# Nanobody substitutions against a HicB-like antitoxin

The target is the HicB-like antitoxin of toxin-antitoxin system domain-containing protein.

Target sequence: MKLLNYRILLRKEPGGGYTVIVPSLPGCVTYGDTIEGAIKMAKEAIELYIESLKIHGEEIPTEEDTLEYTLTIQSHA

Starting nanobody, numbered sequentially along the chain: DVQLVESGGGLVQPGGSLRLSCAASGRTSSLNSMGWFRQAPGKEREFIGAISWIAGVAYYALSEKGRFTISRDNSKNTLYLQMNSLRPEDTAVYYCAATRYWSRHPSMYPYWGQGTLVTVSS

Here is the predicted structure of the unmutated complex.
Amino acid sequence: MKLLNYRILLRKEPGGGYTVIVPSLPGCVTYGDTIEGAIKMAKEAIELYIESLKIHGEEIPTEEDTLEYTLTIQSHA
Amino acid sequence: DVQLVESGGGLVQPGGSLRLSCAASGRTSSLNSMGWFRQAPGKEREFIGAISWIAGVAYYALSEKGRFTISRDNSKNTLYLQMNSLRPEDTAVYYCAATRYWSRHPSMYPYWGQGTLVTVSS
């Protein structure tokens, strides 16, 4: 058994529900009606994505040595 | 809007092969994935497999592994389903679907084609 960790970002939609992206897995995008539902859908989407990478013999991205930082910038017109 | 048009369905004998096509048109730049589903009479729609345009990866339902292959031609916005070793149980209406998500669930696909009938019988 191998444990993999992925950060997810949830964006609340104006009409309700949450879109989820997985920064380390491009194109791994899903949706849930609640936060809990969105997390469940994200887990499923990640598992599907990883299985596809394995089938194609591709390297599985990890978040080891990944740092998260927030930058503040001025916006100019 | 996105429009999807399937083609290639028909009658085929058991053990035969068939290749389905799905042409996508309209506002396709927002799509992430396209996939194939099928629905036999009296049954719910069944996921076959999907490909992500963004990630370039594919996933297949376990029950269809080895007999069905999904491929795409990005230059033509076309998705294909190659079906080999067909059995009477494969008789169904086959649907192409598209979404901005990466999912096997039909509820996550807002765009659907009209379907193409595949009949496998002797």

All structures and binding effects here are model predictions, so experiments might show something different.

## Trial 1: p.Tyr101Lys

Is the p.Tyr101Lys variant predicted to bind worse than its parent, the best design so far?

Result: Yes, far worse. Tyr101 in CDR3 lies against the target's strand residues Val29, Thr30 and Tyr31. Lysine yields no reliable binding pose, probably because a flexible, charged chain cannot replace a broad ring.

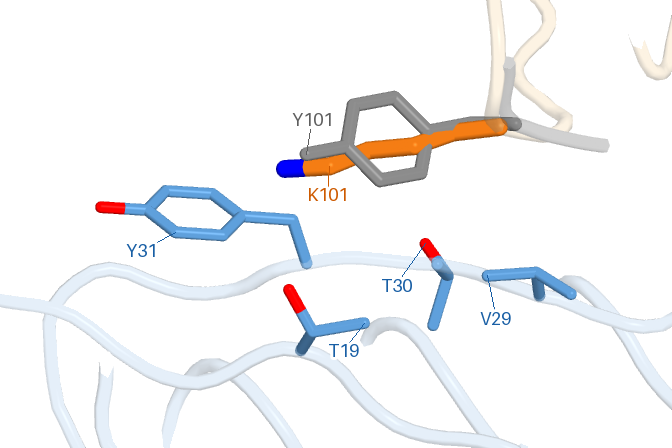
Close-up of p.Tyr101Lys laid onto the parent's pose, with the old side chain gray, the new one orange, and target Thr19, Val29, Thr30 and Tyr31 blue. The close-ups each come from a single predicted structure, whose polar contacts are dashed; the description keeps to bonds found in a majority of the models.

## Trial 2: p.Ala58Lys

Would you keep the p.Ala58Lys variant or drop it?

Result: Either way; predicted binding hardly shifts, and the parent stays. This CDR2 position hydrogen-bonds to target Ser52 through its backbone with either side chain. Lysine adds contact with target His56, and binder Val57 meets target Tyr49, without evident benefit.

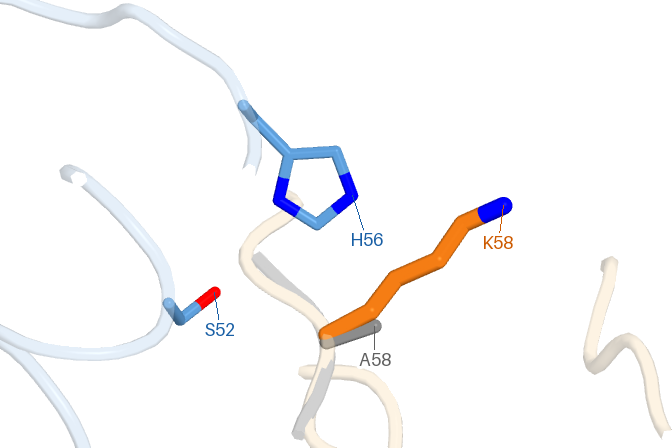
The p.Ala58Lys substitution beside target Ser52 and His56.

## Trial 3: p.Trp102Phe

Should I expect p.Trp102Phe to leave binding intact or change it?

Result: Expect a change for the better; this variant becomes the parent. Phenylalanine keeps this CDR3 position's contacts with target Cys28, Leu48 and Tyr49 and its backbone hydrogen bond with target Val29. Packing and a hydrogen bond to target Ala45 disappear, as does binder Ala58's bond to target Ser52. The smaller ring may fit more comfortably, though the contacts alone do not explain the gain.

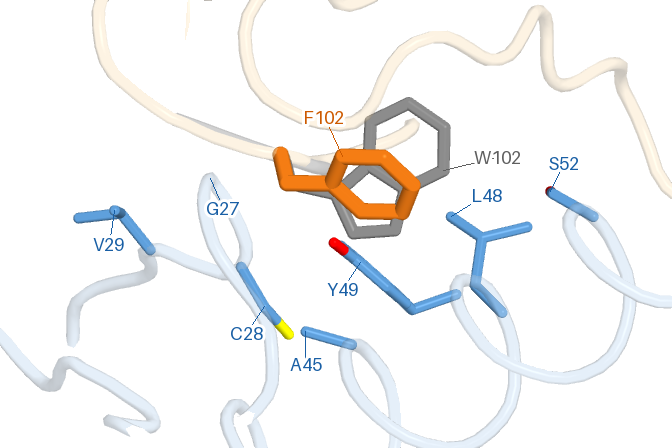
The p.Trp102Phe substitution among target Cys28, Val29, Ala45, Leu48 and Tyr49.

## Trial 4: p.Ile54Ser

Does p.Ile54Ser raise predicted binding?

Result: It doesn't; it lowers it. Ile54 in CDR2 rests on the target's loop at Pro26 and Gly27, which serine only grazes. Losing that nonpolar cover appears to outweigh the return of binder Ala58's bond to target Ser52.

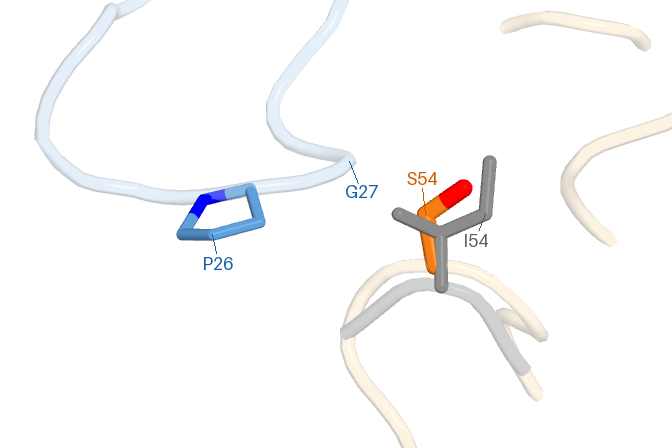
The p.Ile54Ser substitution beside target Pro26 and Gly27.

## Trial 5: p.Tyr101Val

Is the p.Tyr101Val variant expected to bind worse?

Result: Yes, worse. Valine still meets target Val29 and Thr30 but misses Tyr31, suggesting it is too short to span the strand. Binder Ile54 and Phe102 also lose touch with target Pro26 and Cys28, respectively.

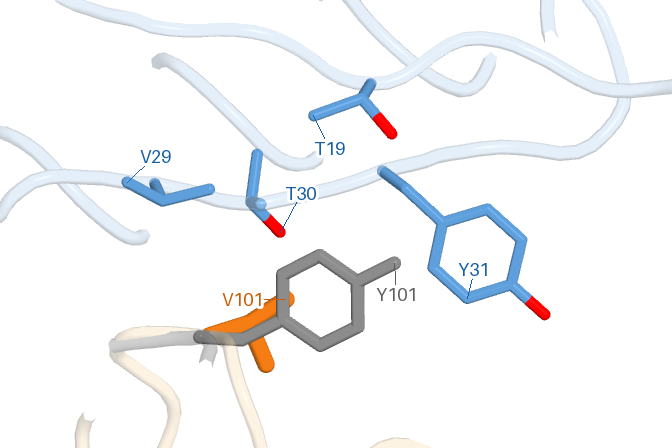
The p.Tyr101Val substitution with target Thr19, Val29, Thr30 and Tyr31.

## Trial 6: p.His105Ser

Would you keep or drop p.His105Ser?

Result: Drop it; predicted binding suffers greatly. His105 in CDR3 sits against the target's helix at Met41 and Glu44 and hydrogen-bonds to the latter. Serine, probably too short for both roles, leaves the complex without a dependable pose.

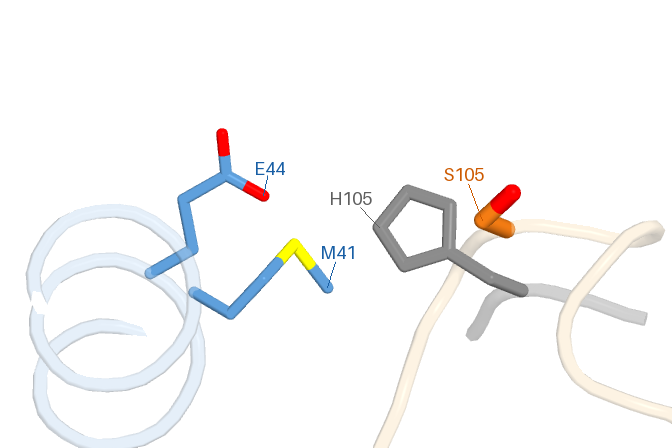
The p.His105Ser substitution beside target Met41 and Glu44.

## Trial 7: p.Phe102Thr

Should I expect p.Phe102Thr to preserve binding or change it?

Result: Expect a large change for the worse. Binder Phe102 nestles among target Cys28, Leu48 and Tyr49, whereas the threonine variant cannot be placed with confidence. A small, polar side chain likely leaves this hydrophobic site unfilled.

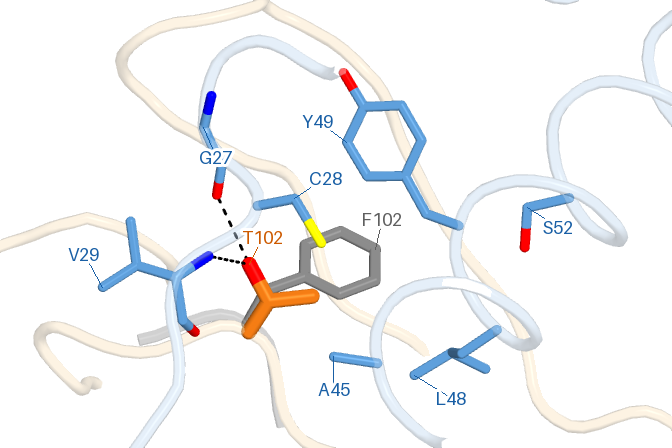
The p.Phe102Thr substitution among target Cys28, Val29, Leu48 and Tyr49.

## Trial 8: p.Tyr59Trp

Does p.Tyr59Trp raise modelled binding?

Result: It doesn't; it lowers it. Either ring at this CDR2 position touches target Leu48, but with tryptophan, binder Phe102 loses contact with target Cys28. The extra bulk may disturb nearby packing.

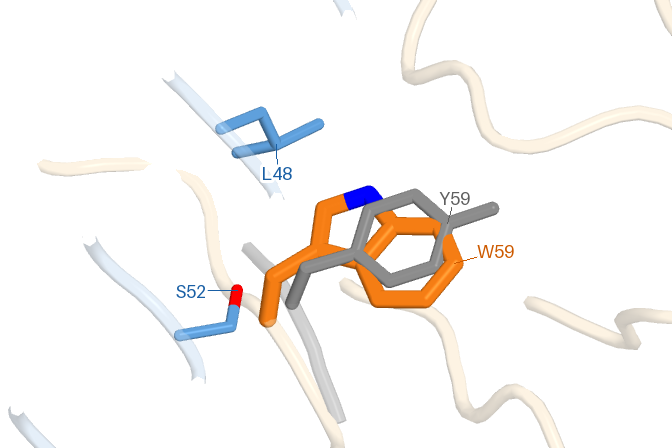
The p.Tyr59Trp substitution beside target Leu48 and Ser52.

## Trial 9: p.Tyr59Arg

Is the p.Tyr59Arg variant predicted to bind worse?

Result: Yes, far worse. Tyrosine covers target Leu48, while arginine gives no convincing pose, perhaps because its charge suits that nonpolar neighbour poorly. Together with the tryptophan trial, this suggests that both size and chemistry matter.

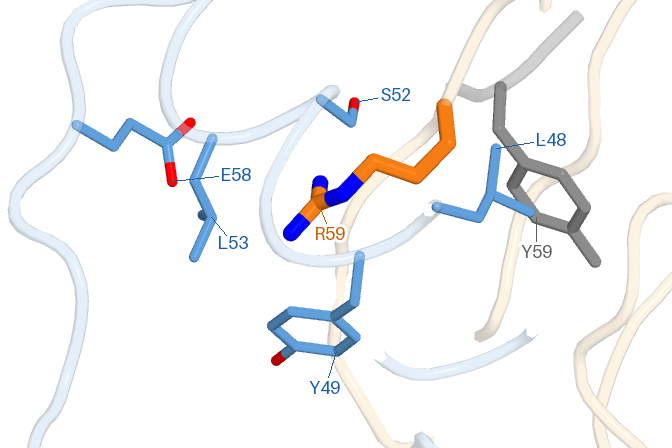
The p.Tyr59Arg substitution with target Leu48, Tyr49, Ser52, Leu53 and Glu58.

## Trial 10: p.Met108Ile

Would you keep the p.Met108Ile variant or drop it?

Result: Either way; computed binding is about equal, so methionine stays. In the parent, this CDR3 residue touches target Tyr31. Isoleucine, similar in size and also nonpolar, touches target Met41 as well, to no apparent advantage.

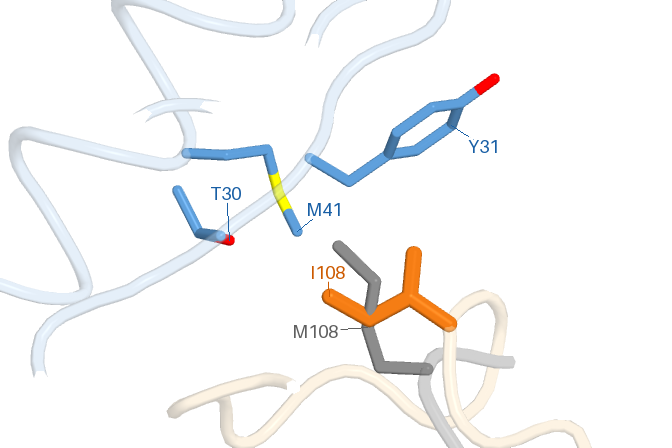
The p.Met108Ile substitution near target Thr30, Tyr31 and Met41.

## Trial 11: p.Met108Leu

Should I expect p.Met108Leu to leave binding intact or change it?

Result: Expect a change for the better; leucine is carried forward. Both side chains lean on target Tyr31, so the contacts do not explain the difference. Leucine is less flexible than methionine and branches farther out than isoleucine, which may suit this surface.

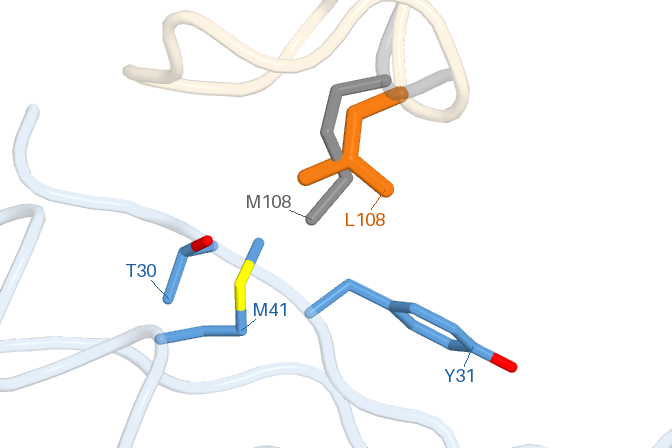
The p.Met108Leu substitution near target Thr30, Tyr31 and Met41.

## Trial 12: p.Leu108Trp

Does p.Leu108Trp raise predicted binding?

Result: It doesn't; it lowers it sharply. Tryptophan keeps the contact with target Tyr31 and reaches target Met41, but binder His105 loses its own contact with that methionine. The large ring plausibly crowds an important neighbour.

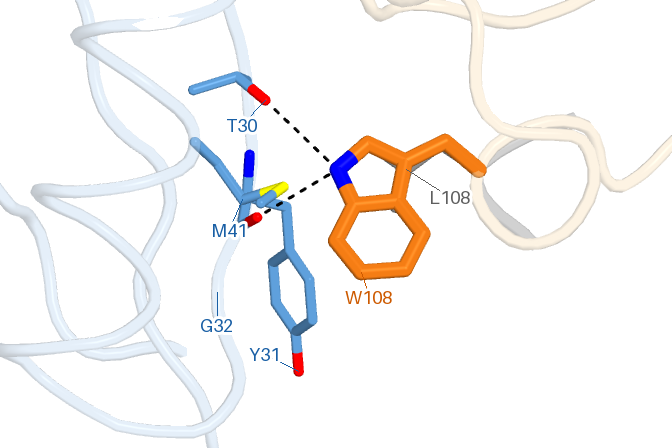
The p.Leu108Trp substitution near target Thr30, Tyr31, Gly32 and Met41.

## Trial 13: p.Val57Leu

Is the p.Val57Leu variant expected to bind worse?

Result: No, better, and it becomes the parent. Val57 in CDR2 meets the target's helix at Ser52 and His56. Leucine retains both and extends to target Tyr49 and Leu53, probably burying more nonpolar surface.

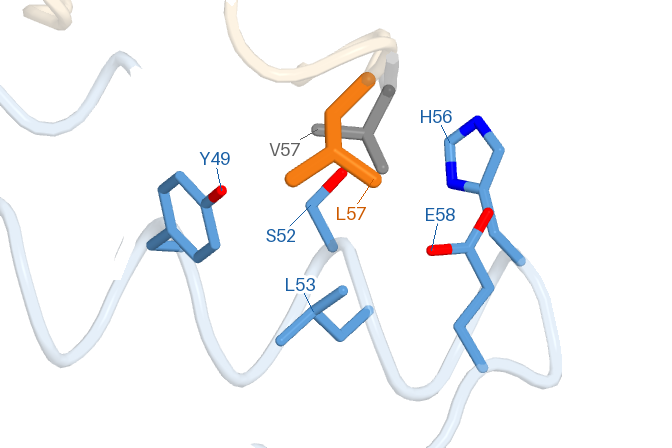
The p.Val57Leu substitution beside target Tyr49, Ser52, Leu53 and His56.

## Trial 14: p.Asn32Thr

Would you keep or drop p.Asn32Thr?

Result: Drop it; predicted binding suffers. Asn32 in CDR1 hydrogen-bonds to the backbone of target Gly27, while threonine makes no lasting contact. Its hydroxyl presumably cannot reach as far as the amide.

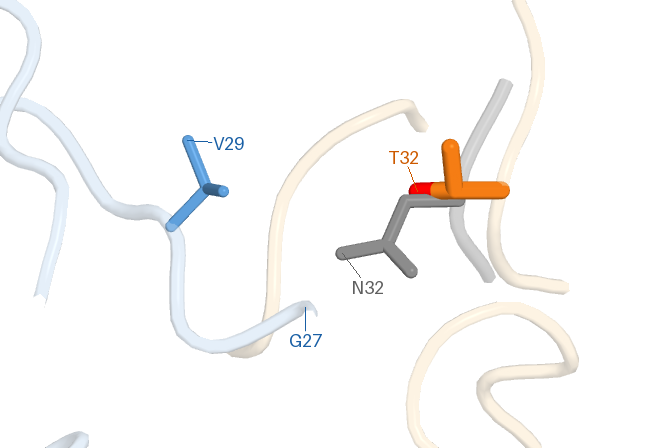
The p.Asn32Thr substitution near target Gly27 and Val29.

## Trial 15: p.Tyr101Ile

Should I expect p.Tyr101Ile to preserve binding or change it?

Result: Expect it to become much worse. Tyrosine spans target Val29 to Tyr31, but isoleucine produces no trustworthy pose. Hydrophobicity alone seems unable to replace the flat ring. The contacts do not show why the penalty exceeds valine's, which arises in a different parent.

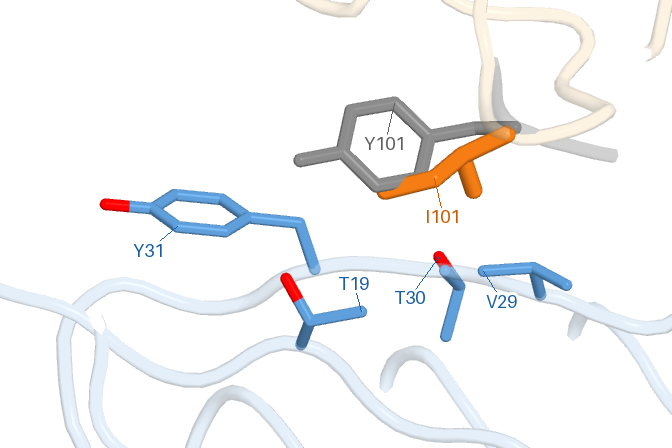
The p.Tyr101Ile variant laid onto the parent's pose, with target Thr19, Val29, Thr30 and Tyr31.

## Trial 16: p.Arg100Phe

Does p.Arg100Phe raise computed binding?

Result: It doesn't; predicted binding is about flat, and arginine stays. Arg100 in CDR3 forms a salt bridge with target Glu13, whereas phenylalanine merely brushes target Val29. The bridge apparently contributes little.

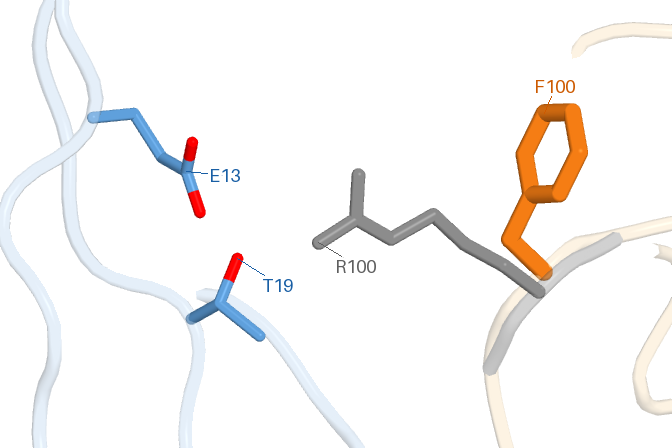
The p.Arg100Phe substitution near target Glu13 and Thr19.

## Trial 17: p.Phe102Met

Is the p.Phe102Met variant predicted to bind worse?

Result: Yes, far worse. Phenylalanine presses against target Cys28, Leu48 and Tyr49 while pairing backbones with target Val29; with methionine, the pose is uncertain. Since threonine also fares badly and tryptophan is tolerated, the site seems to need an aromatic ring.

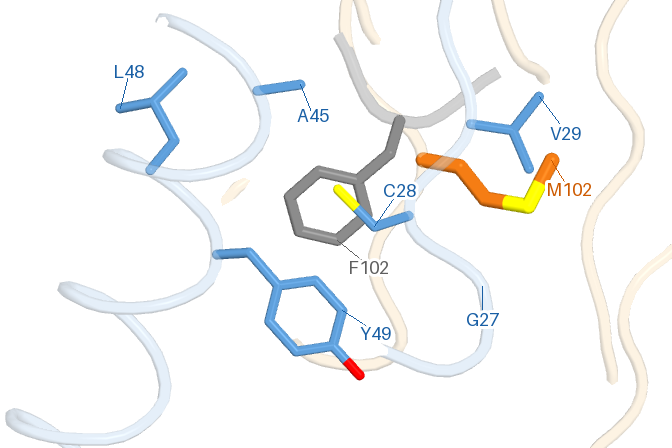
The p.Phe102Met substitution among target Cys28, Val29, Leu48 and Tyr49.

## Which design ranks best overall?

The design combining p.Val57Leu, p.Trp102Phe and p.Met108Leu ranks best. It is predicted to bind far better than the start, with a confidently modelled interface.

Final sequence: DVQLVESGGGLVQPGGSLRLSCAASGRTSSLNSMGWFRQAPGKEREFIGAISWIAGLAYYALSEKGRFTISRDNSKNTLYLQMNSLRPEDTAVYYCAATRYFSRHPSLYPYWGQGTLVTVSS

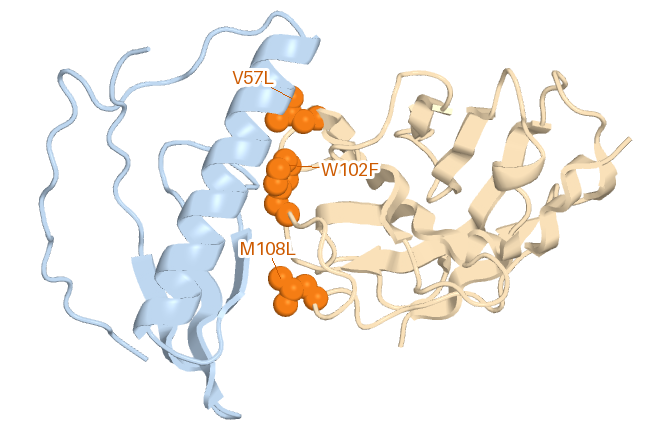
The whole final complex, with the target pale blue, the binder pale orange and side chains that differ from the start as orange spheres.

## What does this target want from a binder?

The predictions favor an interface built on three CDR3 rings: Tyr101 across the target's Val29 to Tyr31 strand, Phe102 among target Cys28, Leu48 and Tyr49, and His105 against target Met41 and Glu44. In CDR2, Tyr59 adds a ring over target Leu48.

Around these, the predictions favor medium-sized nonpolar side chains: binder Leu57 along the helix, Leu108 by target Tyr31 and Met41, and Ile54 on the loop at target Gly27, where binder Asn32 supplies a hydrogen bond. Binder positions 58 and 100 tolerate the substitutions tried.

The predictions argue against non-aromatic replacements at binder positions 59, 101, 102 and 105, shorter side chains at 32 and 54, and bulky tryptophan at 59, 102 and especially 108. A well-fitting shape appears to matter more than additional contacts.